# A nanobody against antibiotic biosynthesis monooxygenase

A proline, its ring nonpolar and its backbone nitrogen unable to donate a hydrogen bond, marked a helical patch on the target, antibiotic biosynthesis monooxygenase. Leucines and alanines surrounded it, and the nearby loops carried glutamates. Every structure and binding effect described here was computed, and none was measured.

Target sequence: MIKVLIERVIAEGLEVPYEAAARNILQRAIQSPGYLFGESFIDMQRPNYRFVIVTWQNYHSWERWEQSPERRECLDAFAPLLLEEEKITLLEPL

Starting nanobody: QVQLQESGGGLVQAGGSLRLSCAASGSSISGFSPGWYRQAPGKQREFVAISMIGSLLYAGSVKGRFTISRDNAKNTVYLQMNSLEPEDTAVYYCNVTKGITIYWGQGTQVTVSA

Structure prediction before any mutation:
Amino acid sequence: MIKVLIERVIAEGLEVPYEAAARNILQRAIQSPGYLFGESFIDMQRPNYRFVIVTWQNYHSWERWEQSPERRECLDAFAPLLLEEEKITLLEPL
Amino acid sequence: QVQLQESGGGLVQAGGSLRLSCAASGSSISGFSPGWYRQAPGKQREFVAISMIGSLLYAGSVKGRFTISRDNAKNTVYLQMNSLEPEDTAVYYCNVTKGITIYWGQGTQVTVSA
Repeated sequence: MIKVLIERVIAEGLEVPYEAAARNILQRAIQSPGYLFGESFIDMQRPNYRFVIVTWQNYHSWERWEQSPERRECLDAFAPLLLEEEKITLLEPL
Repeated sequence: QVQLQESGGGLVQAGGSLRLSCAASGSSISGFSPGWYRQAPGKQREFVAISMIGSLLYAGSVKGRFTISRDNAKNTVYLQMNSLEPEDTAVYYCNVTKGITIYWGQGTQVTVSA
């Protein structure tokens, strides 16, 4: 089991369309083999800083989704809403 | 690799117009989604206009006054700014996005005097 920490910085004024697009990409990920769980978070002091923690069965399941045409299509729909490229950190249990 | 350079900023009186240009070099931007953003001193960078496949988004404060457009033959993005107000004073940045990739320009100052 692995966790994927995704960090995104959104432009001011784009919060609502970002939240809709972020829900869409998570809904598509739910259908991918090896998806387990996902949660979305906001930095309490910097509301334009957004976080997603997704749990996958293993690295291979995440890699298959990450490289999928479906994920790329979702990214094209919301990347214009971001100020910088998303940051992805892969985590495993200690 | 894409490099973006904004131009057309400057000092203008309230009610005036400016046209900002964002010239791209290195590669064609025809497959990218262009956008304009602005940042006033001490504030967060906010979106102004974004051209996406199938939609145009404008900030409420500029809707009806500003128009984003592009000329793929010149590899250039534009922002037409009409009926300028002092609150439009900011550094204006263009960007282009495709997939996870974002390229930013260096910005151009727009100052609107009362």

Residues were numbered sequentially along each chain, without an antibody numbering scheme. Substitutions were made in the nanobody, and each mutant was compared with the reference, the best design up to that point. The first reference was the starting nanobody, which could not be placed reliably on the target, so its residues had no known partners.

## Across the three binding loops

The first mutant combined S to G at position 33, in CDR1, with I to L at position 50, in CDR2. The pair was expected to make little difference to binding, and the reference stayed. Removing a small side chain and reshaping a hydrophobic one left the placement uncertain.

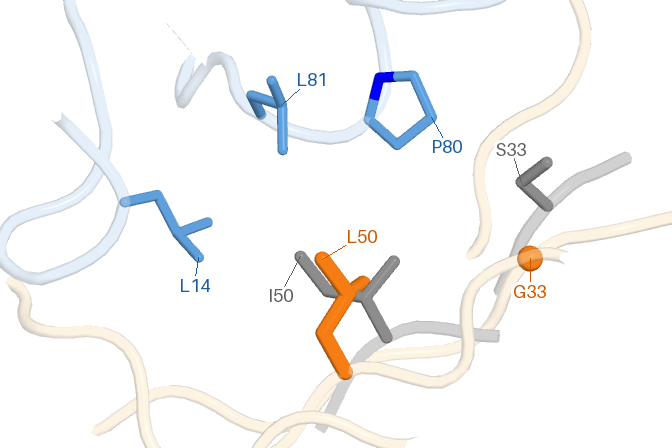
S to G at position 33 and I to L at position 50 near target L14, P80 and L81, with old side chains gray, new ones orange and target residues blue. Only one of the repeated predictions is pictured each time, with dashes for its possible hydrogen bonds; the text follows the consensus of the predictions, so the two can differ.

Next came I to T at position 50 with I to R at position 102, in CDR3. These were expected to hurt. Both traded a hydrophobic side chain for a more polar one, but no dependable complex emerged to show which mattered.

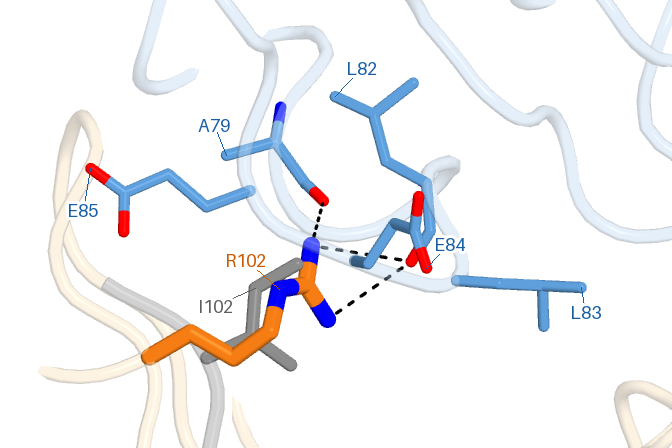
I to R at position 102, with target A79 and L82 to E85.

L to W at position 57 put a large aromatic ring into CDR2. The expectation was that it would hurt binding. The nanobody still had no settled position, so contacts offered no explanation.

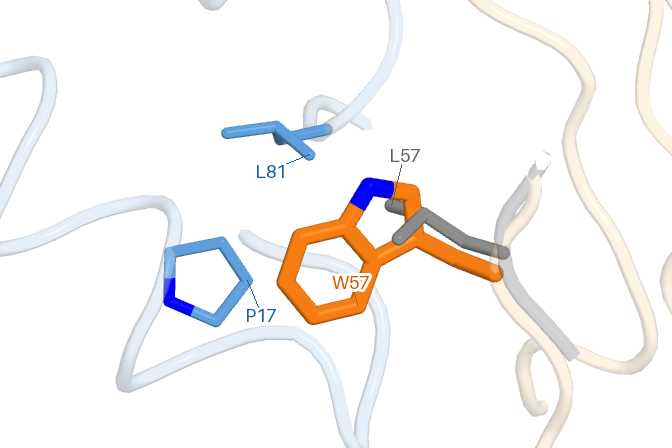
L to W at position 57, with target P17 and L81.

Another mutant paired S to F at position 33 with T to W at position 97, in CDR3. Together they were expected to hurt. The added bulk brought no definite binding mode, and neither ring could be blamed alone.

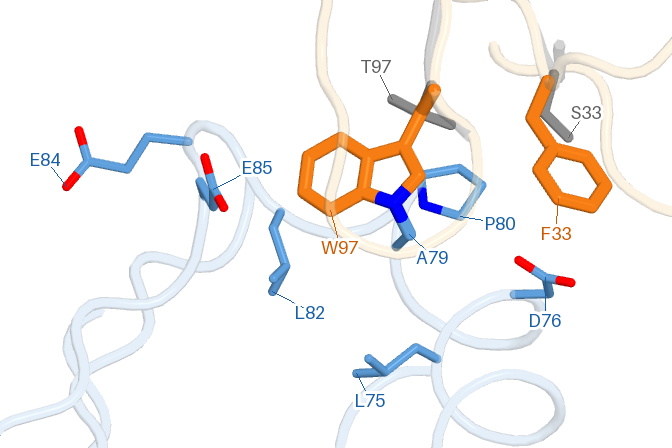
S to F at position 33 and T to W at position 97, with target residues including D76, A79 and P80.

## CDR3 and its neighbouring loops

I to L at position 102 moved a branch in a side chain that had no assigned partner. Binding was expected to stay about the same, and the substitution was not kept. The leucine did rest against target E84 in the model, though to no evident advantage.

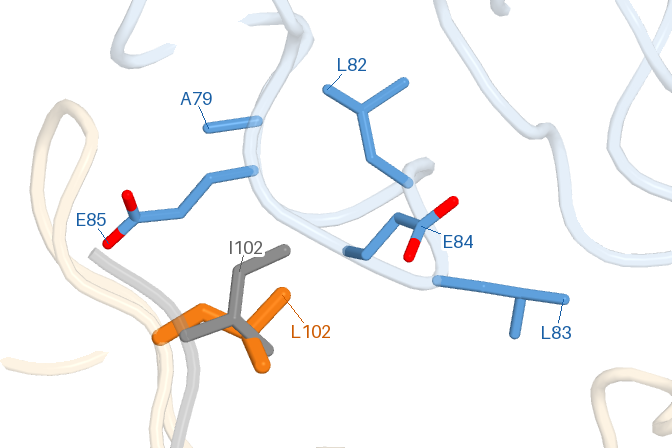
I to L at position 102, with target A79 and L82 to E85.

G to P at position 99 was then joined with I to F at position 102, both in CDR3. This combination was expected to hurt. It restricted the backbone and enlarged a side chain, but the orientation remained too uncertain to identify a cause.

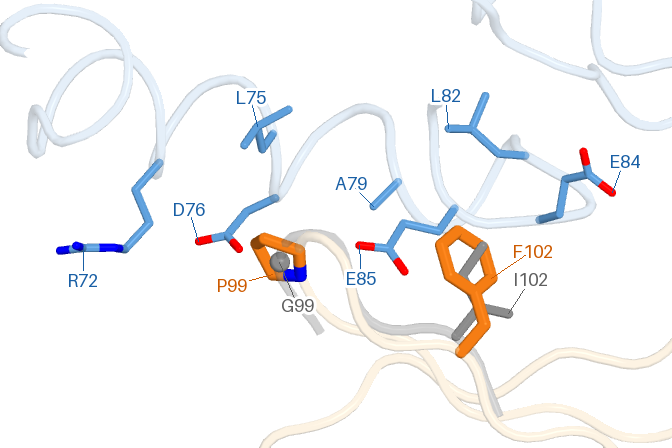
G to P at position 99 and I to F at position 102, with target residues including L75, D76, L82 and E84.

S to T at position 33 accompanied I to R at position 100, in CDR3. The substitutions were expected to hurt binding here too. Although the site offered acidic residues, the new arginine acquired no reliable partner.

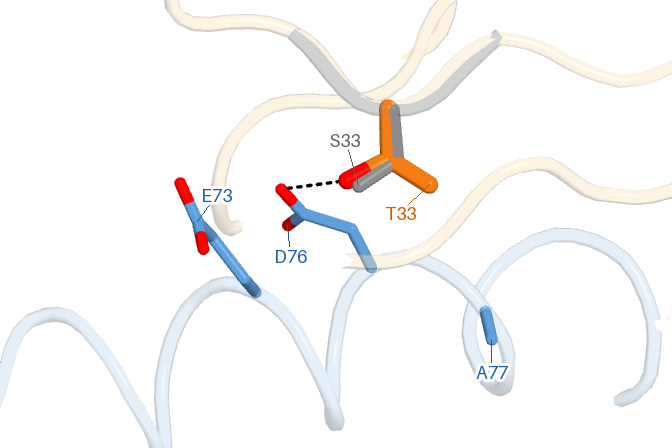
S to T at position 33, with the old nanobody laid onto the new pose beside target E73, D76 and A77.

Within CDR2, I to S at position 50 was combined with L to F at position 57. The pair was expected to hurt, and the reason stayed unclear because the mutant could not be located firmly on the target.

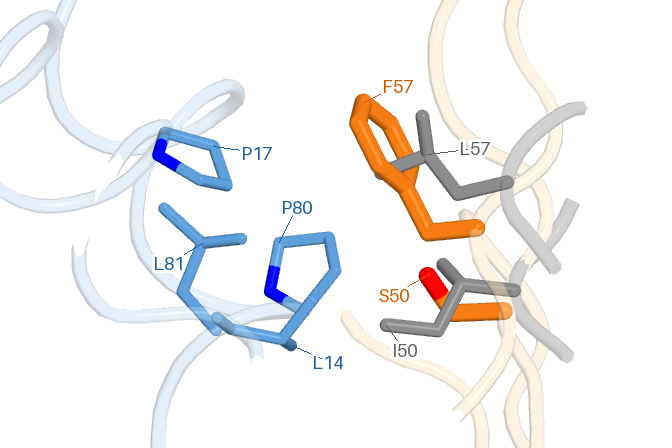
I to S at position 50 and L to F at position 57, with target L14, P17, P80 and L81.

L to A at position 57 cut that side chain back to a methyl group. This was expected to hurt, again without contacts to explain it. In the starting background, neither enlarging nor shrinking the leucine had paid off.

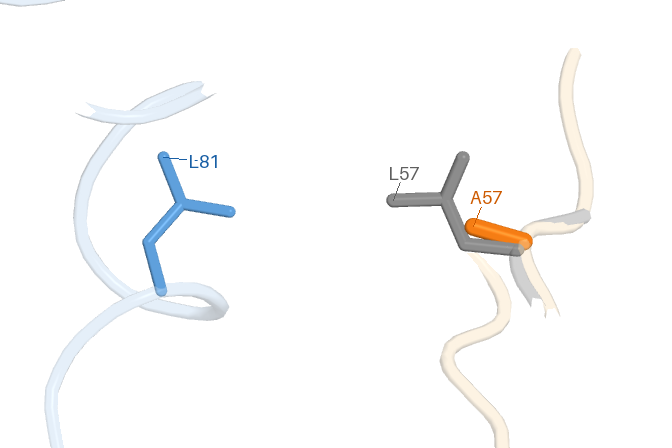
L to A at position 57, with target L81.

T to S at position 97 and I to P at position 100 altered two CDR3 residues that still lacked known partners. They were expected to help greatly, and this mutant became the reference. The nanobody now took up a defined position, with S97 against target A79 and P100 against target L75. Proline may have held the loop in a suitable shape, while serine may have let it approach the helix closely. The two arrived together, so the credit could not be divided.

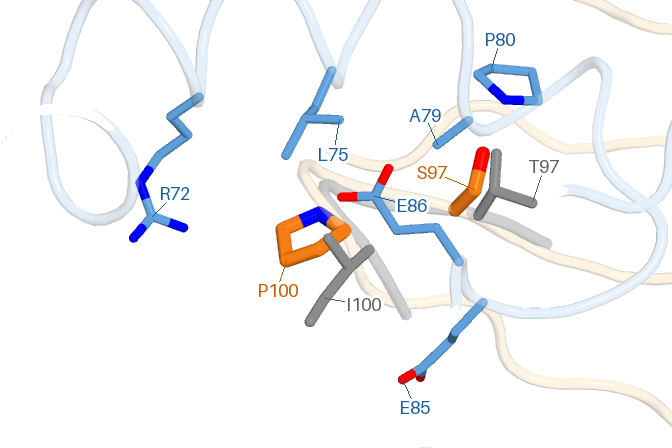
T to S at position 97 and I to P at position 100, with target residues including L75, A79 and P80.

## The surface around P80 and E85

In the new reference, nanobody S33 and I50 both lay against target P80. A mutant carrying S to F at position 33 and I to R at position 50 was expected to hurt severely. It lost the defined binding mode altogether. Phenylalanine may have crowded the proline, and arginine may have brought charge onto a nonpolar surface; either could have been responsible.

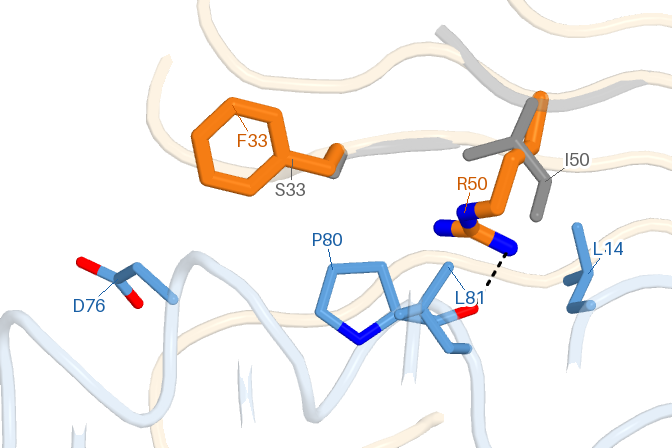
S to F at position 33 and I to R at position 50, with target L14, D76, P80 and L81.

S to V at position 33 came with T to R at position 101, in CDR3. The serine had touched target P80, while the threonine had only grazed target E85. The pair was expected to help, and both were carried forward. V33 kept the contact with P80 and R101 formed a salt bridge with E85, although framework Y37 lost touch with target L83. Valine plausibly suited the nonpolar ring, and arginine supplied reach and positive charge that threonine lacked, but neither was tested alone.

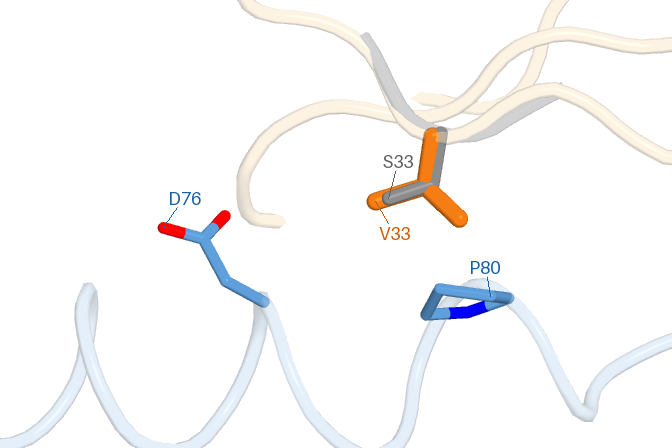
S to V at position 33, with target D76 and P80.

I to L at position 102 was tried again in this background. The isoleucine now nestled against target L82, E84 and E85, with a backbone hydrogen bond to E85. This time the substitution was expected to hurt, so isoleucine stayed. Leucine kept the hydrogen bond and the E84 contact, but no longer leaned on L82 or E85, and the R101 salt bridge disappeared. The position of the branch apparently mattered once CDR3 had a close fit to lose, which could explain why the same exchange had been neutral earlier.

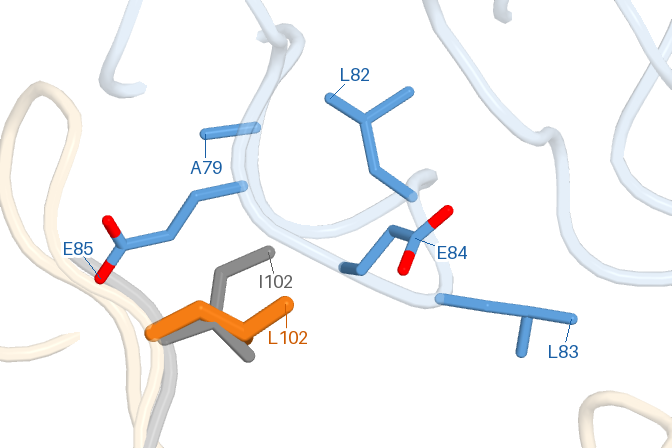
I to L at position 102, with target A79 and L82 to E85.

## The borders of the interface

L to W at position 57 also returned, replacing a leucine that made no consistent contact with the target. Now it was expected to help, and the mutant became the reference. The tryptophan spread across target L14, P17 and L81. Elsewhere, framework R45 gained a backbone-to-backbone hydrogen bond with target E12, framework E46 settled against the same residue, and S97 again met target A79. The broad ring probably reached a hydrophobic patch that leucine could not. Its earlier failure suggested that the benefit depended on the rest of the nanobody already being in place.

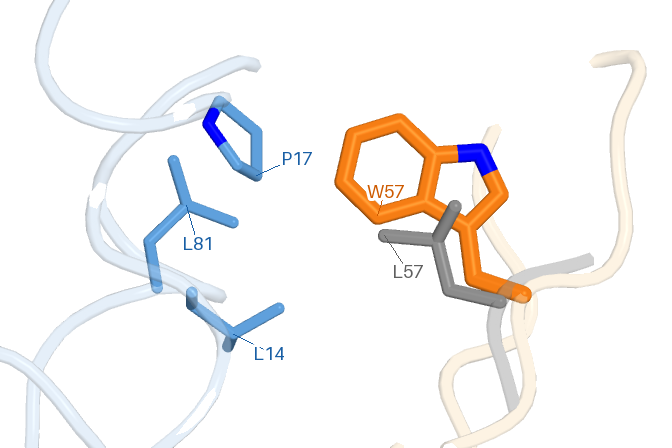
L to W at position 57, with target L14, P17 and L81.

P to T at position 100 removed the ring that rested on target L75. That was expected to hurt, and proline was retained. Threonine only brushed L75 and E85, while target E85 lost its salt bridge with R101 and both its hydrogen bond and its packing with I102. These losses supported the inference that proline organized the following stretch of CDR3.

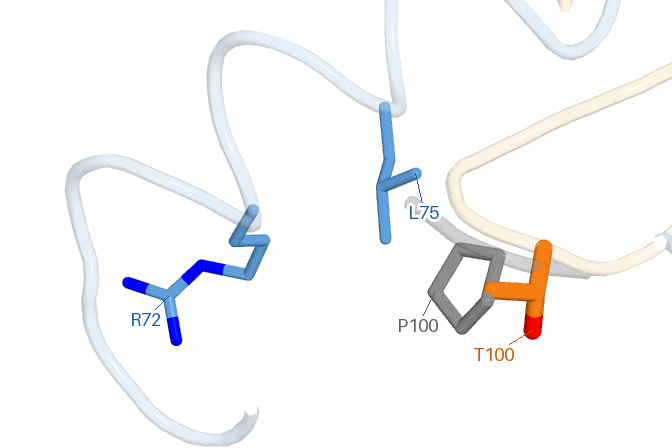
P to T at position 100, with target R72 and L75.

V to W at position 33 enlarged the side chain lying on target P80. It was expected to hurt a great deal and was not kept. The tryptophan lay against target D76 instead. Nanobody M52 gained a contact with target L81, but framework R45, E46 and F47 all lost their hold on target E12. The ring probably did not fit beside the proline and shifted the nanobody, in keeping with the poor showing of both mutants containing F33.

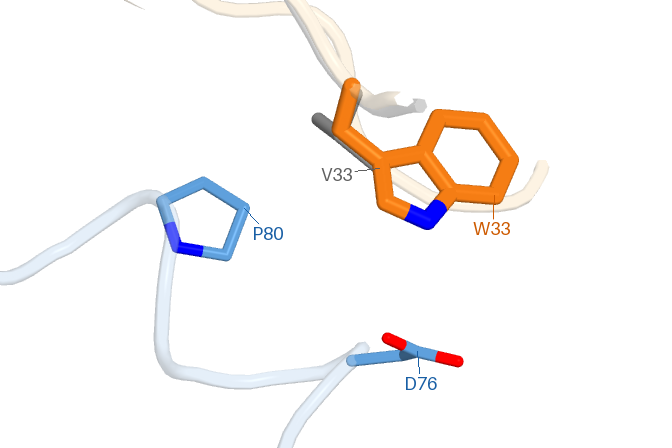
V to W at position 33, with target D76 and P80.

I to F at position 102 replaced a residue that by then touched target A79, L82, E84 and E85, and hydrogen-bonded to E85 through its backbone. The substitution was expected to hurt badly, and the reference stayed. The mutant could no longer be placed reliably. A space that had favored isoleucine even over leucine was probably too tight for a rigid ring.

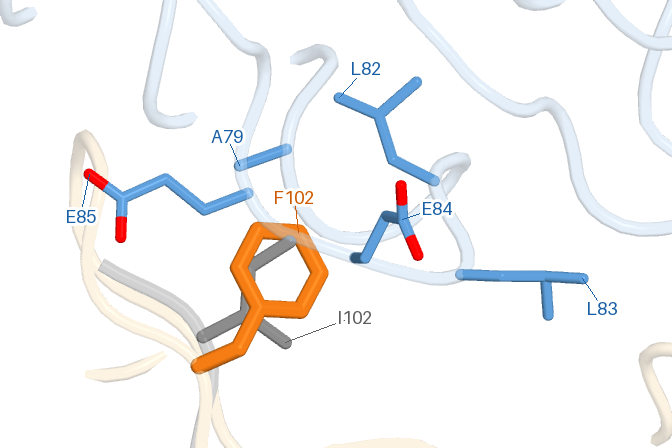
I to F at position 102, with target A79 and L82 to E85.

## The assembled interface

The best design carried V33, W57, S97, P100 and R101. It was predicted to bind far better than the starting nanobody, although confidence in its modelled interface was only moderate.

Final nanobody: QVQLQESGGGLVQAGGSLRLSCAASGSSISGFVPGWYRQAPGKQREFVAISMIGSLWYAGSVKGRFTISRDNAKNTVYLQMNSLEPEDTAVYYCNVSKGPRIYWGQGTQVTVSA

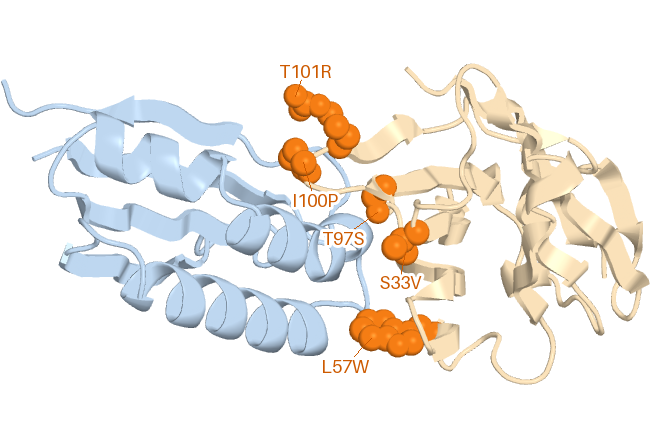
The whole final complex, with the target pale blue, the nanobody pale orange and side chains that differ from the start as orange spheres.

The predictions favored compact nonpolar side chains around target P80, supplied by V33, I50 and M52, and a broad aromatic W57 over target L14, P17 and L81 once the nanobody was seated. In CDR3 they favored a small S97 beside target A79, a rigid P100 on L75, a positive R101 facing E85, and isoleucine specifically at position 102.

Backbone hydrogen bonds completed the modelled interface. Nanobody G99 bonded to target D76 and I102 to E85. In the framework, R45 and F47 paired with the backbone of target E12, while Y37 and W104 bonded to the backbones of P80 and L83.

The predictions argued against large rings at positions 33 and 102, against leucine at 102 in a seated CDR3, and against giving up the proline at 100. Polar or charged residues at position 50 also fared poorly, though they were only tried alongside other substitutions.